An arginine projecting from a helix, with lysines nearby, marked the binding site on the target, a ProQ/FinO domain-containing protein from Betaproteobacteria. The binder was an antibody Fv.

Target: MPNIPQHRDPVLAQLIAAYPAFRDTRPLALGIHKLIMAAHPEIDKGALRKTLQRYTAATKYLKAIAAGGARFGLDGQPAGEITAEQQKQAADSVKERFRKQAEQRREMLKAQEHQTKLNQLVDKFKQR

Starting design: VH: QVQLQESGPGLVKPSQTLSLTCTVSAYFKDGPDDWNWIRQHPGKGLEWIGYIDMFDDTYYNPSLKSRVTISRDTSKNQFSLKLSSVTAADTAVYYCARIGGYGGSLSWGQGTTLTVSS VL: DIQMTQSPSSLSASVGDRVTITCRASQNIDDEFAWYQQKPGKVPKPLIYSATNLQSGVPSRFSGSGSGTDFTLTISSLQPEDVATYFCHQSYSDPLTFGAGTKLELK

Co-folded model of the target and the binder:
């Protein structure tokens, strides 16, 4: 569940400020990068590429794709659809991320429980 | 999830141009993926060759830039590598790989061995 | 160019051991970092993307940690099938670069 703080990504900050599709984490139209470049020729293409890669890889965005439905352009209007295949891929990715997090949490709780038992043993010896 | 498969010759003579093609599953046109070529010399580590991005811009390893061309054909779900003026030093396993894009996951092809032999 | 320095270059461990492999980037790369496993005669297999996220199908005994310049791959309890060479990789800045690898063997 990595998030990039807005201050670390000035391109993302600009897009969020300008467009509801980014503010609301709406599914983006295919080819949105071309629309952004047309509206904002001052944005560096390399920076935009990285911004979109990180943004669309985030769990929050994948959840929006997994919900299905329309994609949206910069004007906030429907611009294409999420295919069943794309929806399934996003849903599977989200499910796998949460499954791995649950497994990691169980491992952390086991390690914490072990440390607690070690601390209790240490305290027992100190009371001697 | 994304499947990649390299194809090309197994053997190339010195001074010729190597040409490899990577065929990608139906997801090639979607999202902001970087489509990479990477190679591994015998007994050595991995070397990034270059990629082509969603804008069709290409980025190459400076050590190879003068000899490398990467291109794509989205109608065939393919992207390609050309490496000119090959020598024995170009003998390696060549991989295509997707880095970036939806889900953040990484995908590698099966690899294809290229031998440059006189 | 961003240099990725892996350590150790090789190590031996017993089944059940906790194994730690580190990778240091020569400059900040945020979380644009991945770990790969390569078994002898096989293609590299992704393990961890974005520094901490397990790739699909990777056992939960693998974990990644770190951000910025210092990154760690941990195997909580080594299994025989984990014998492999492990590579780190940065995708922050061109040229993309890899660590030299860590060869993991059983005692």
């Amino acid at each position: 569940m990595p998030n990039i703080p807005q201050h670390r990504d000035p391109v993302l900050a600009q897009l969020i400020a300008a467009y509801p599709a980014f503010r609301d984490t709406r599914p983006l139209a295919l080819g949105i990068h071309k629309l952004i470049m047309a509206a904002h020729p001052e944005i560096d293409k390399g920076a935009l590429r990285k911004t979109l890669q990180r943004y669309t890889a985030a769990t929050k965005y994948l959840k929006a794709i997994a919900a299905g439905g329309a994609r949206f352009g910069l004007d906030g209007q429907p611009a294409g659809e999420i295919t069943a295949e794309q929806q399934k891929q996003a849903a599977d990715s989200v499910k796998e991320r949460f499954r791995k997090q649950a497994e990691q949490r169980r491992e952390m709780l086991k390690a914490q429980e072990h440390q607690t038992k070690l601390n209790q043993l240490v305290d027992k010896f100190k009371q001697r | 999830q994304v499947q990649l498969q390299e194809s090309g010759p197994g053997l190339v003579k010195p001074s010729q141009t190597l040409s490899l093609t990577c065929t990608v599953s139906a997801y090639f046109k979607d999202g902001p993926d970087d489509w990479n070529w990477i190679r591994q010399h015998p007994g050595k580590g991995l070397e990034w060759i270059g990629y082509i991005d969603m804008f069709d811009d290409t980025y190459y390893n400076p050590s190879l830039k003068s000899r490398v061309t990467i291109s794509r054909d989205t109608s065939k779900n393919q992207f390609s590598l050309k490496l000119s003026s090959v020598t024995a030093a170009d003998t390696a396993v060549y991989y295509c790989a997707r880095i970036g894009g939806y889900g953040g996951s990484l995908s590698w092809g099966q690899g294809t061995t290229l031998t440059v032999s006189s | 160019d961003i240099q990725m320095t892996q350590s150790p270059s090789s190590l031996s461990a017993s089944v059940g051991d906790r194994v730690t492999i580190t990778c240091r980037a020569s400059q900040n790369i945020d979380d644009e970092f991945a770990w790969y496993q390569q078994k002898p005669g096989k293609v590299p297999k992704p393990l961890i993307y974005s520094a901490t996220n397990l790739q699909s199908g990777v056992p939960s005994r693998f974990s990644g940690s770190g951000s910025g310049t210092d990154f760690t791959l941990t195997i909580s309890s080594l299994q025989p099938e984990d014998v492999a060479t492990y590579f780190c990789h940065q995708s922050y800045s061109d040229p993309l670069t890899f660590g030299a690898g860590t060869k993991l063997e059983l005692k």

Binder residues carry HC (heavy chain) or LC (light chain), while unprefixed residues, such as that arginine, Arg49, belong to the target. Numbering is sequential along each chain. All structures and binding outcomes here were computed, and none was measured. Each step modified the best design so far, called the baseline.

## Step 1: HC P32M

HC Pro32 rested against Leu52 and Gln53, with a backbone hydrogen bond to the latter. Due to P32M, the predicted interaction was reinforced, and the swap was kept. Methionine retained the Leu52 contact and the backbone bond, while hydrogen bonds to Gln86 and Lys50 were lost elsewhere. The contacts did not explain the gain.

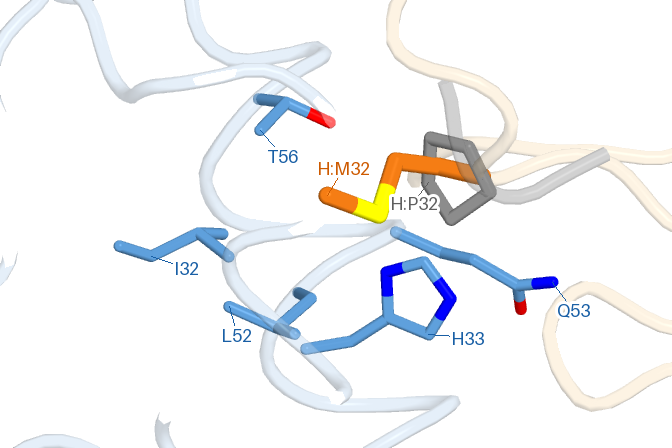
HC P32M, with the old side chain gray, the new one orange, and target residues including His33, Leu52 and Gln53 blue. The close-ups each come from a single predicted structure, whose polar contacts are dashed; a bond that most other predictions lack is treated as absent in the text.

## Step 2: HC D34S/Y51E/D57Q

HC Asp34 formed a salt bridge with Arg49 and a hydrogen bond with Gln53. HC Tyr51 hydrogen-bonded to Arg49, and HC Asp57 paired with Lys45. In the triple mutant, predicted target binding was greatly diminished. The complex could not be modelled reliably. Removing salt-bridging carboxylates was a plausible cause, though no swap was isolated.

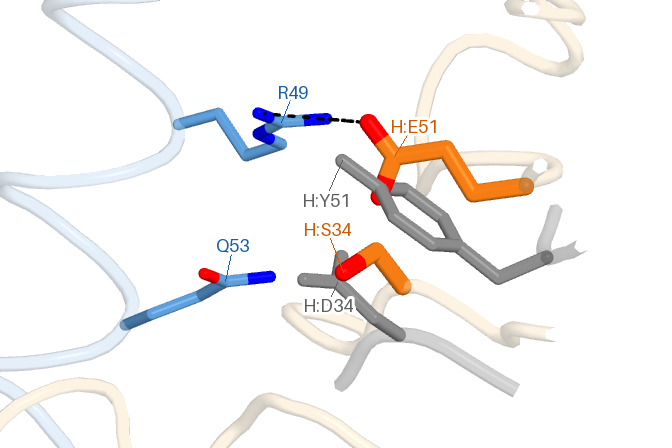
HC D34S/Y51E beside Arg49 and Gln53.

## Step 3: HC K29E/M54P/Y59H

HC Met54 lay against His33, Arg49 and Gln53 and made a backbone hydrogen bond to His33. HC Lys29 and HC Tyr59 had no stable contacts. The K29E/M54P/Y59H mutation greatly boosted predicted affinity, and all three swaps joined the baseline.

HC Pro54 kept the His33 and Arg49 interactions, HC His59 grazed Arg49, and HC Glu29 remained unengaged. HC Met32 now reached His33, HC Phe55 reached Lys34, and LC Ser91 regained its backbone bond to Lys50. Proline may have stiffened the loop in a favorable shape, but its share of the gain was unresolved.

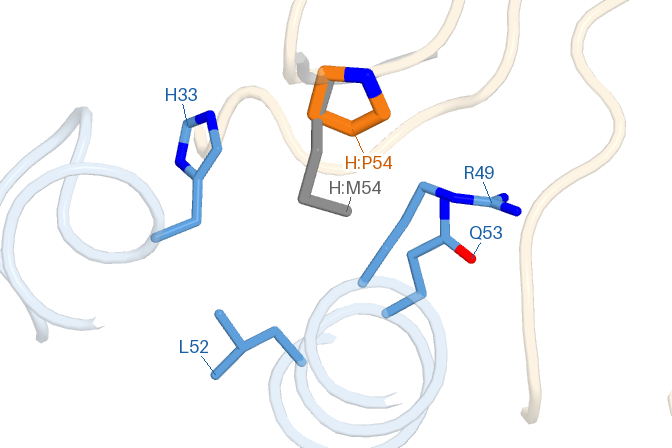
HC M54P beside His33, Arg49, Leu52 and Gln53.

## Step 4: HC M32P

HC Met32 now nestled among His33, Leu52 and Gln53. With the reversion M32P, the binder was predicted to hold the target less firmly. Proline missed His33 and the binder shifted. HC Glu29 gained contacts, but HC Asp30 traded its bonds to Tyr61 and Arg71 for a backbone bond to Gly31. As in step 1, methionine was favored, perhaps for its reach and flexibility.

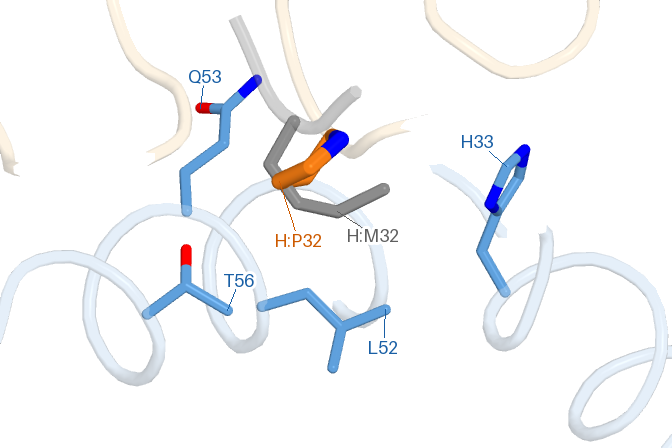
HC M32P beside His33, Leu52, Gln53 and Thr56.

## Step 5: HC F28N/P54L/I99L

HC Phe28 leaned on Gln86, HC Pro54 met His33 and Arg49, and HC Ile99 had no lasting contact. Due to these swaps, the modelled interaction was severely undermined. HC Asn28 and HC Leu99 only brushed the target. HC Leu54 still met both neighbors but lacked the backbone bond to His33, and the LC Asp31 salt bridge to Arg54 disappeared. Altered loop shape or lost aromatic packing could have been responsible.

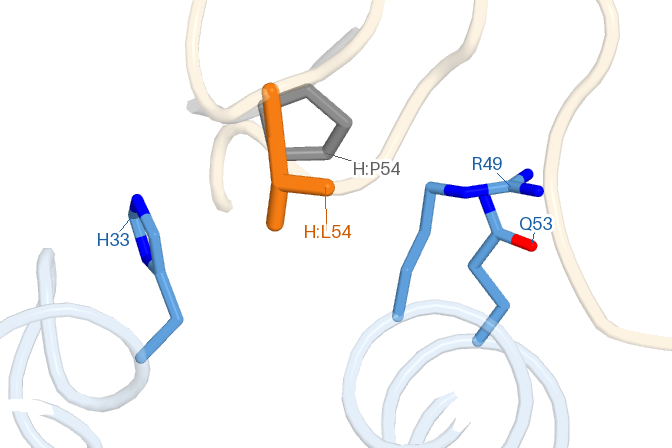
HC P54L beside His33, Arg49 and Gln53.

## Step 6: HC F55L

HC Phe55 covered His33, Lys34, Met37 and Lys45. In mutant F55L, computed target binding was sharply diminished. Leucine kept all of these but Lys34, while contacts from other binder residues to His33, Lys50 and Arg54 were lost. The broad ring probably suited this patch of histidine, methionine and nonpolar lysine stems better than a smaller, branched side chain.

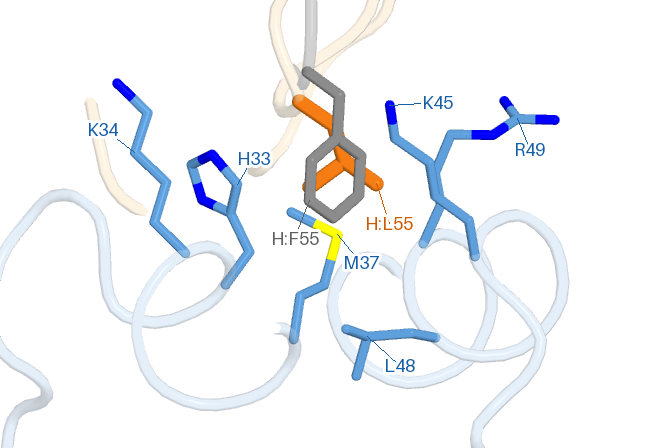
HC F55L beside His33, Lys34, Met37 and Lys45.

## Step 7: HC D33H/D53E and LC Y49R

HC Asp53 lay against Arg49 in a salt bridge, HC Asp33 skimmed Gln53, and LC Tyr49 had no stable partner. The combined mutation severely compromised predicted affinity. HC Glu53 still touched Arg49 but no longer formed the bridge, and LC Asp31 lost its bridge to Arg54. Contacts at the other swapped positions were unchanged, making disrupted charge pairing a likely explanation.

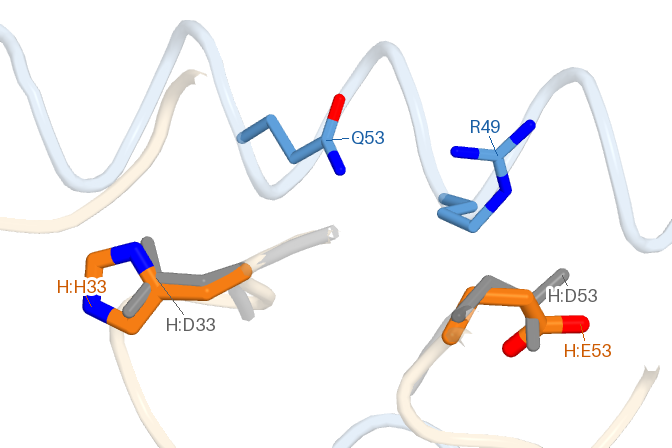
HC D33H/D53E beside Arg49 and Gln53.

## Step 8: HC Y27T/H59Q and LC S56H

HC Tyr27 and HC His59 had marginal contacts with Gln89 and Arg49, respectively, and LC Ser56 sat against Glu96. With these swaps, the modelled binder held the target less firmly. HC Thr27 grazed Gln86, HC Gln59 disengaged, and LC His56 stayed against Glu96. LC Glu32 lost its packing against Lys50, but these small changes offered no clear cause.

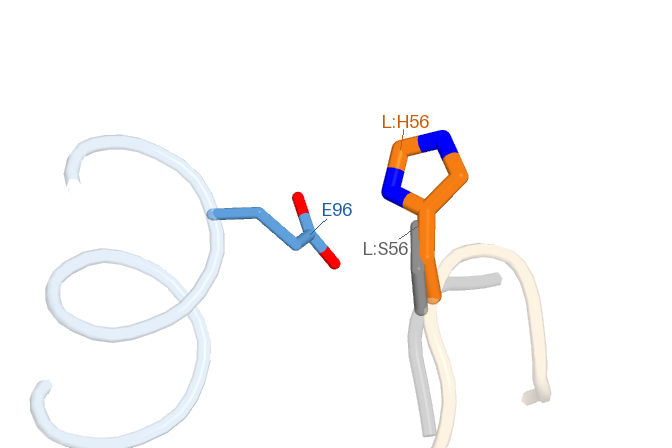
LC S56H beside Glu96.

## Step 9: HC F28R/D34L/F55L

HC Phe28 touched Gln86, HC Asp34 bonded to Arg49 and Gln53, and HC Phe55 covered the patch around Met37. Due to F28R/D34L/F55L, the predicted interaction was heavily undermined. No dependable placement of the binder emerged. F55L had been damaging alone, and replacing a carboxylate beside Arg49 with a nonpolar group probably added to the cost.

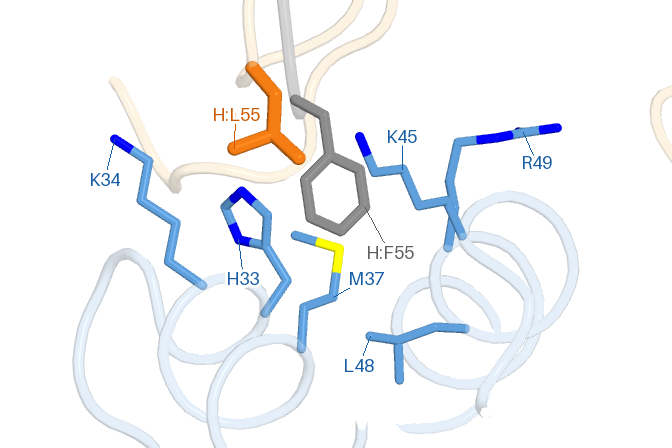
HC F55L with His33, Met37, Lys45 and Arg49.

## Step 10: HC Y27W/G31E/M32Y

HC Met32 contacted His33, Leu52 and Gln53, whereas HC Tyr27 only brushed Gln89 and HC Gly31 had no steady partner. In this mutant, predicted target binding was diminished. HC Tyr32 added a hydrogen bond to His33 and reached Thr56, HC Glu31 grazed Gln89, and HC Trp27 found no partner. Despite further gains elsewhere, HC Pro54 lost His33 and HC Phe55 lost Lys34, suggesting that the bulky tyrosine crowded the neighboring loop.

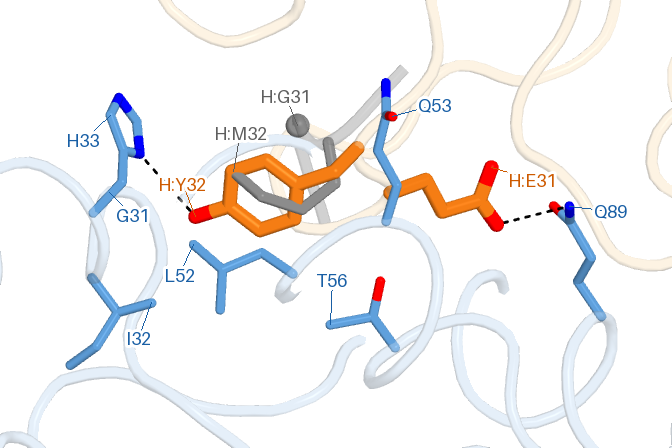
HC G31E/M32Y beside His33, Leu52, Gln53, Thr56 and Gln89.

## Step 11: HC E29Q/D30Y and LC L54S

HC Asp30 hydrogen-bonded to Tyr61 and paired with Arg71. HC Glu29 was unengaged, and LC Leu54 skimmed Lys100 and Gln104. The triple mutation compromised computed affinity. HC Tyr30 lay against Leu62 instead, HC Gln29 brushed Gln89, and LC Ser54 made a backbone hydrogen bond to Lys100. These contacts apparently did not make up for the aspartate's polar bonds.

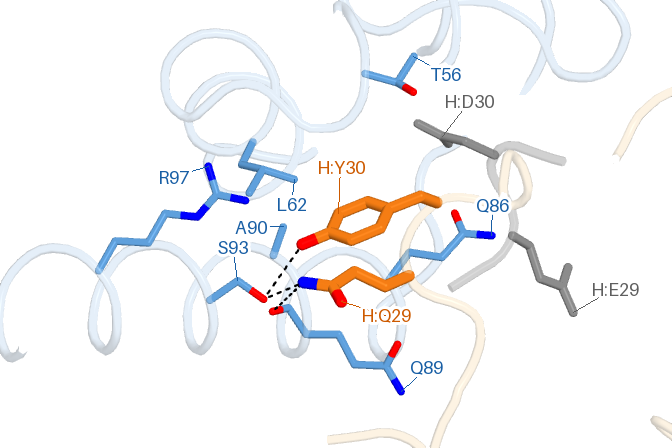
HC E29Q/D30Y beside Leu62, Gln86 and Gln89.

## Step 12: HC D53E

HC Asp53, salt-bridged to Arg49, was now changed alone. With D53E, the binder was predicted to hold the target far less firmly. Its position on the target became uncertain. Because glutamate keeps the charge and adds only a methylene, the site probably required exact carboxylate placement, consistent with the bridge lost in step 7.

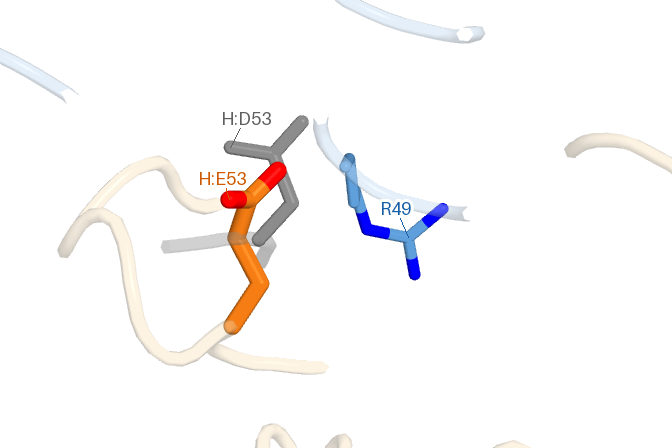
HC D53E beside Arg49.

## Step 13: HC Y102G

HC Tyr102 rested against Arg54. After Y102G, the predicted interaction was essentially undisturbed, and the baseline kept its tyrosine. Glycine made only glancing contact with Gln53 and Arg54, so the ring seemed to contribute little net benefit.

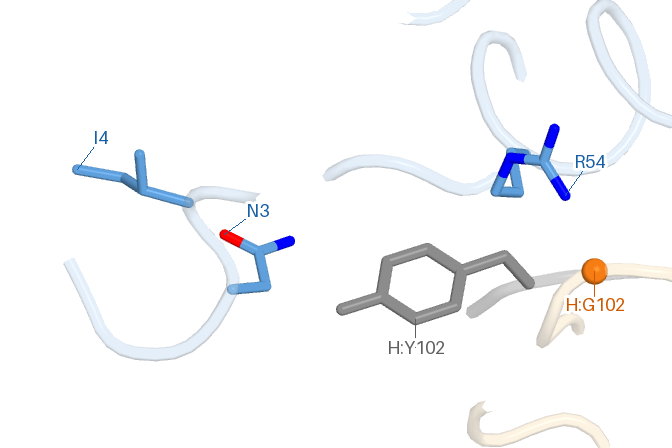
HC Y102G beside Asn3, Ile4 and Arg54.

## Step 14: HC Y51K/Y102R and LC S93G

HC Tyr51 hydrogen-bonded to Arg49, HC Tyr102 met Arg54, and LC Ser93 grazed Lys50. In this mutant, modelled target binding was diminished. HC Lys51 sat close to Arg49, HC Arg102 lay against Arg97, and LC Gly93 had no stable contact. The LC Asp31 bridge to Arg54 was also lost. Repulsion between positive charges was a likely contributor.

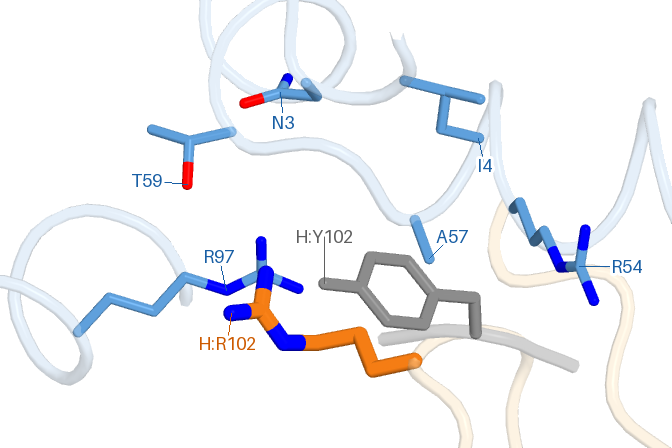
HC Y102R beside Arg54, Ala57 and Arg97.

## Final design and site preferences

The best design carried HC K29E/P32M/M54P/Y59H, from steps 1 and 3. It was predicted to bind far better than the start, with a confidently modelled interface.

Final design: VH: QVQLQESGPGLVKPSQTLSLTCTVSAYFEDGMDDWNWIRQHPGKGLEWIGYIDPFDDTHYNPSLKSRVTISRDTSKNQFSLKLSSVTAADTAVYYCARIGGYGGSLSWGQGTTLTVSS VL: DIQMTQSPSSLSASVGDRVTITCRASQNIDDEFAWYQQKPGKVPKPLIYSATNLQSGVPSRFSGSGSGTDFTLTISSLQPEDVATYFCHQSYSDPLTFGAGTKLELK

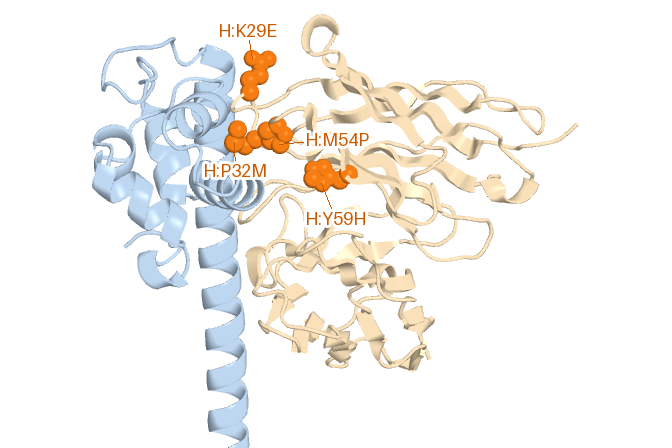
The final complex, with the target pale blue, the binder pale orange, and side chains that differ from the start as orange spheres.

The predictions favored an acidic binder face against this basic site. HC Asp34, HC Asp53 and HC Tyr51 surrounded Arg49, while HC Asp57 paired with Lys45, HC Asp30 with Arg71, LC Asp31 with Arg54, and LC Glu32 with both Lys50 and Arg54. Around His33 they favored nonpolar packing from HC Met32, HC Phe55 and, less certainly, HC Pro54.

Single swaps gave the clearest preferences: a flexible methionine over proline at HC 32, a short aspartate over glutamate at HC 53, and an aromatic ring over leucine at HC 55. The ring at HC 102 appeared dispensable. Combined swaps argued more tentatively against removing the paired carboxylates, crowding HC 32, or placing positive charges beside the target's arginines.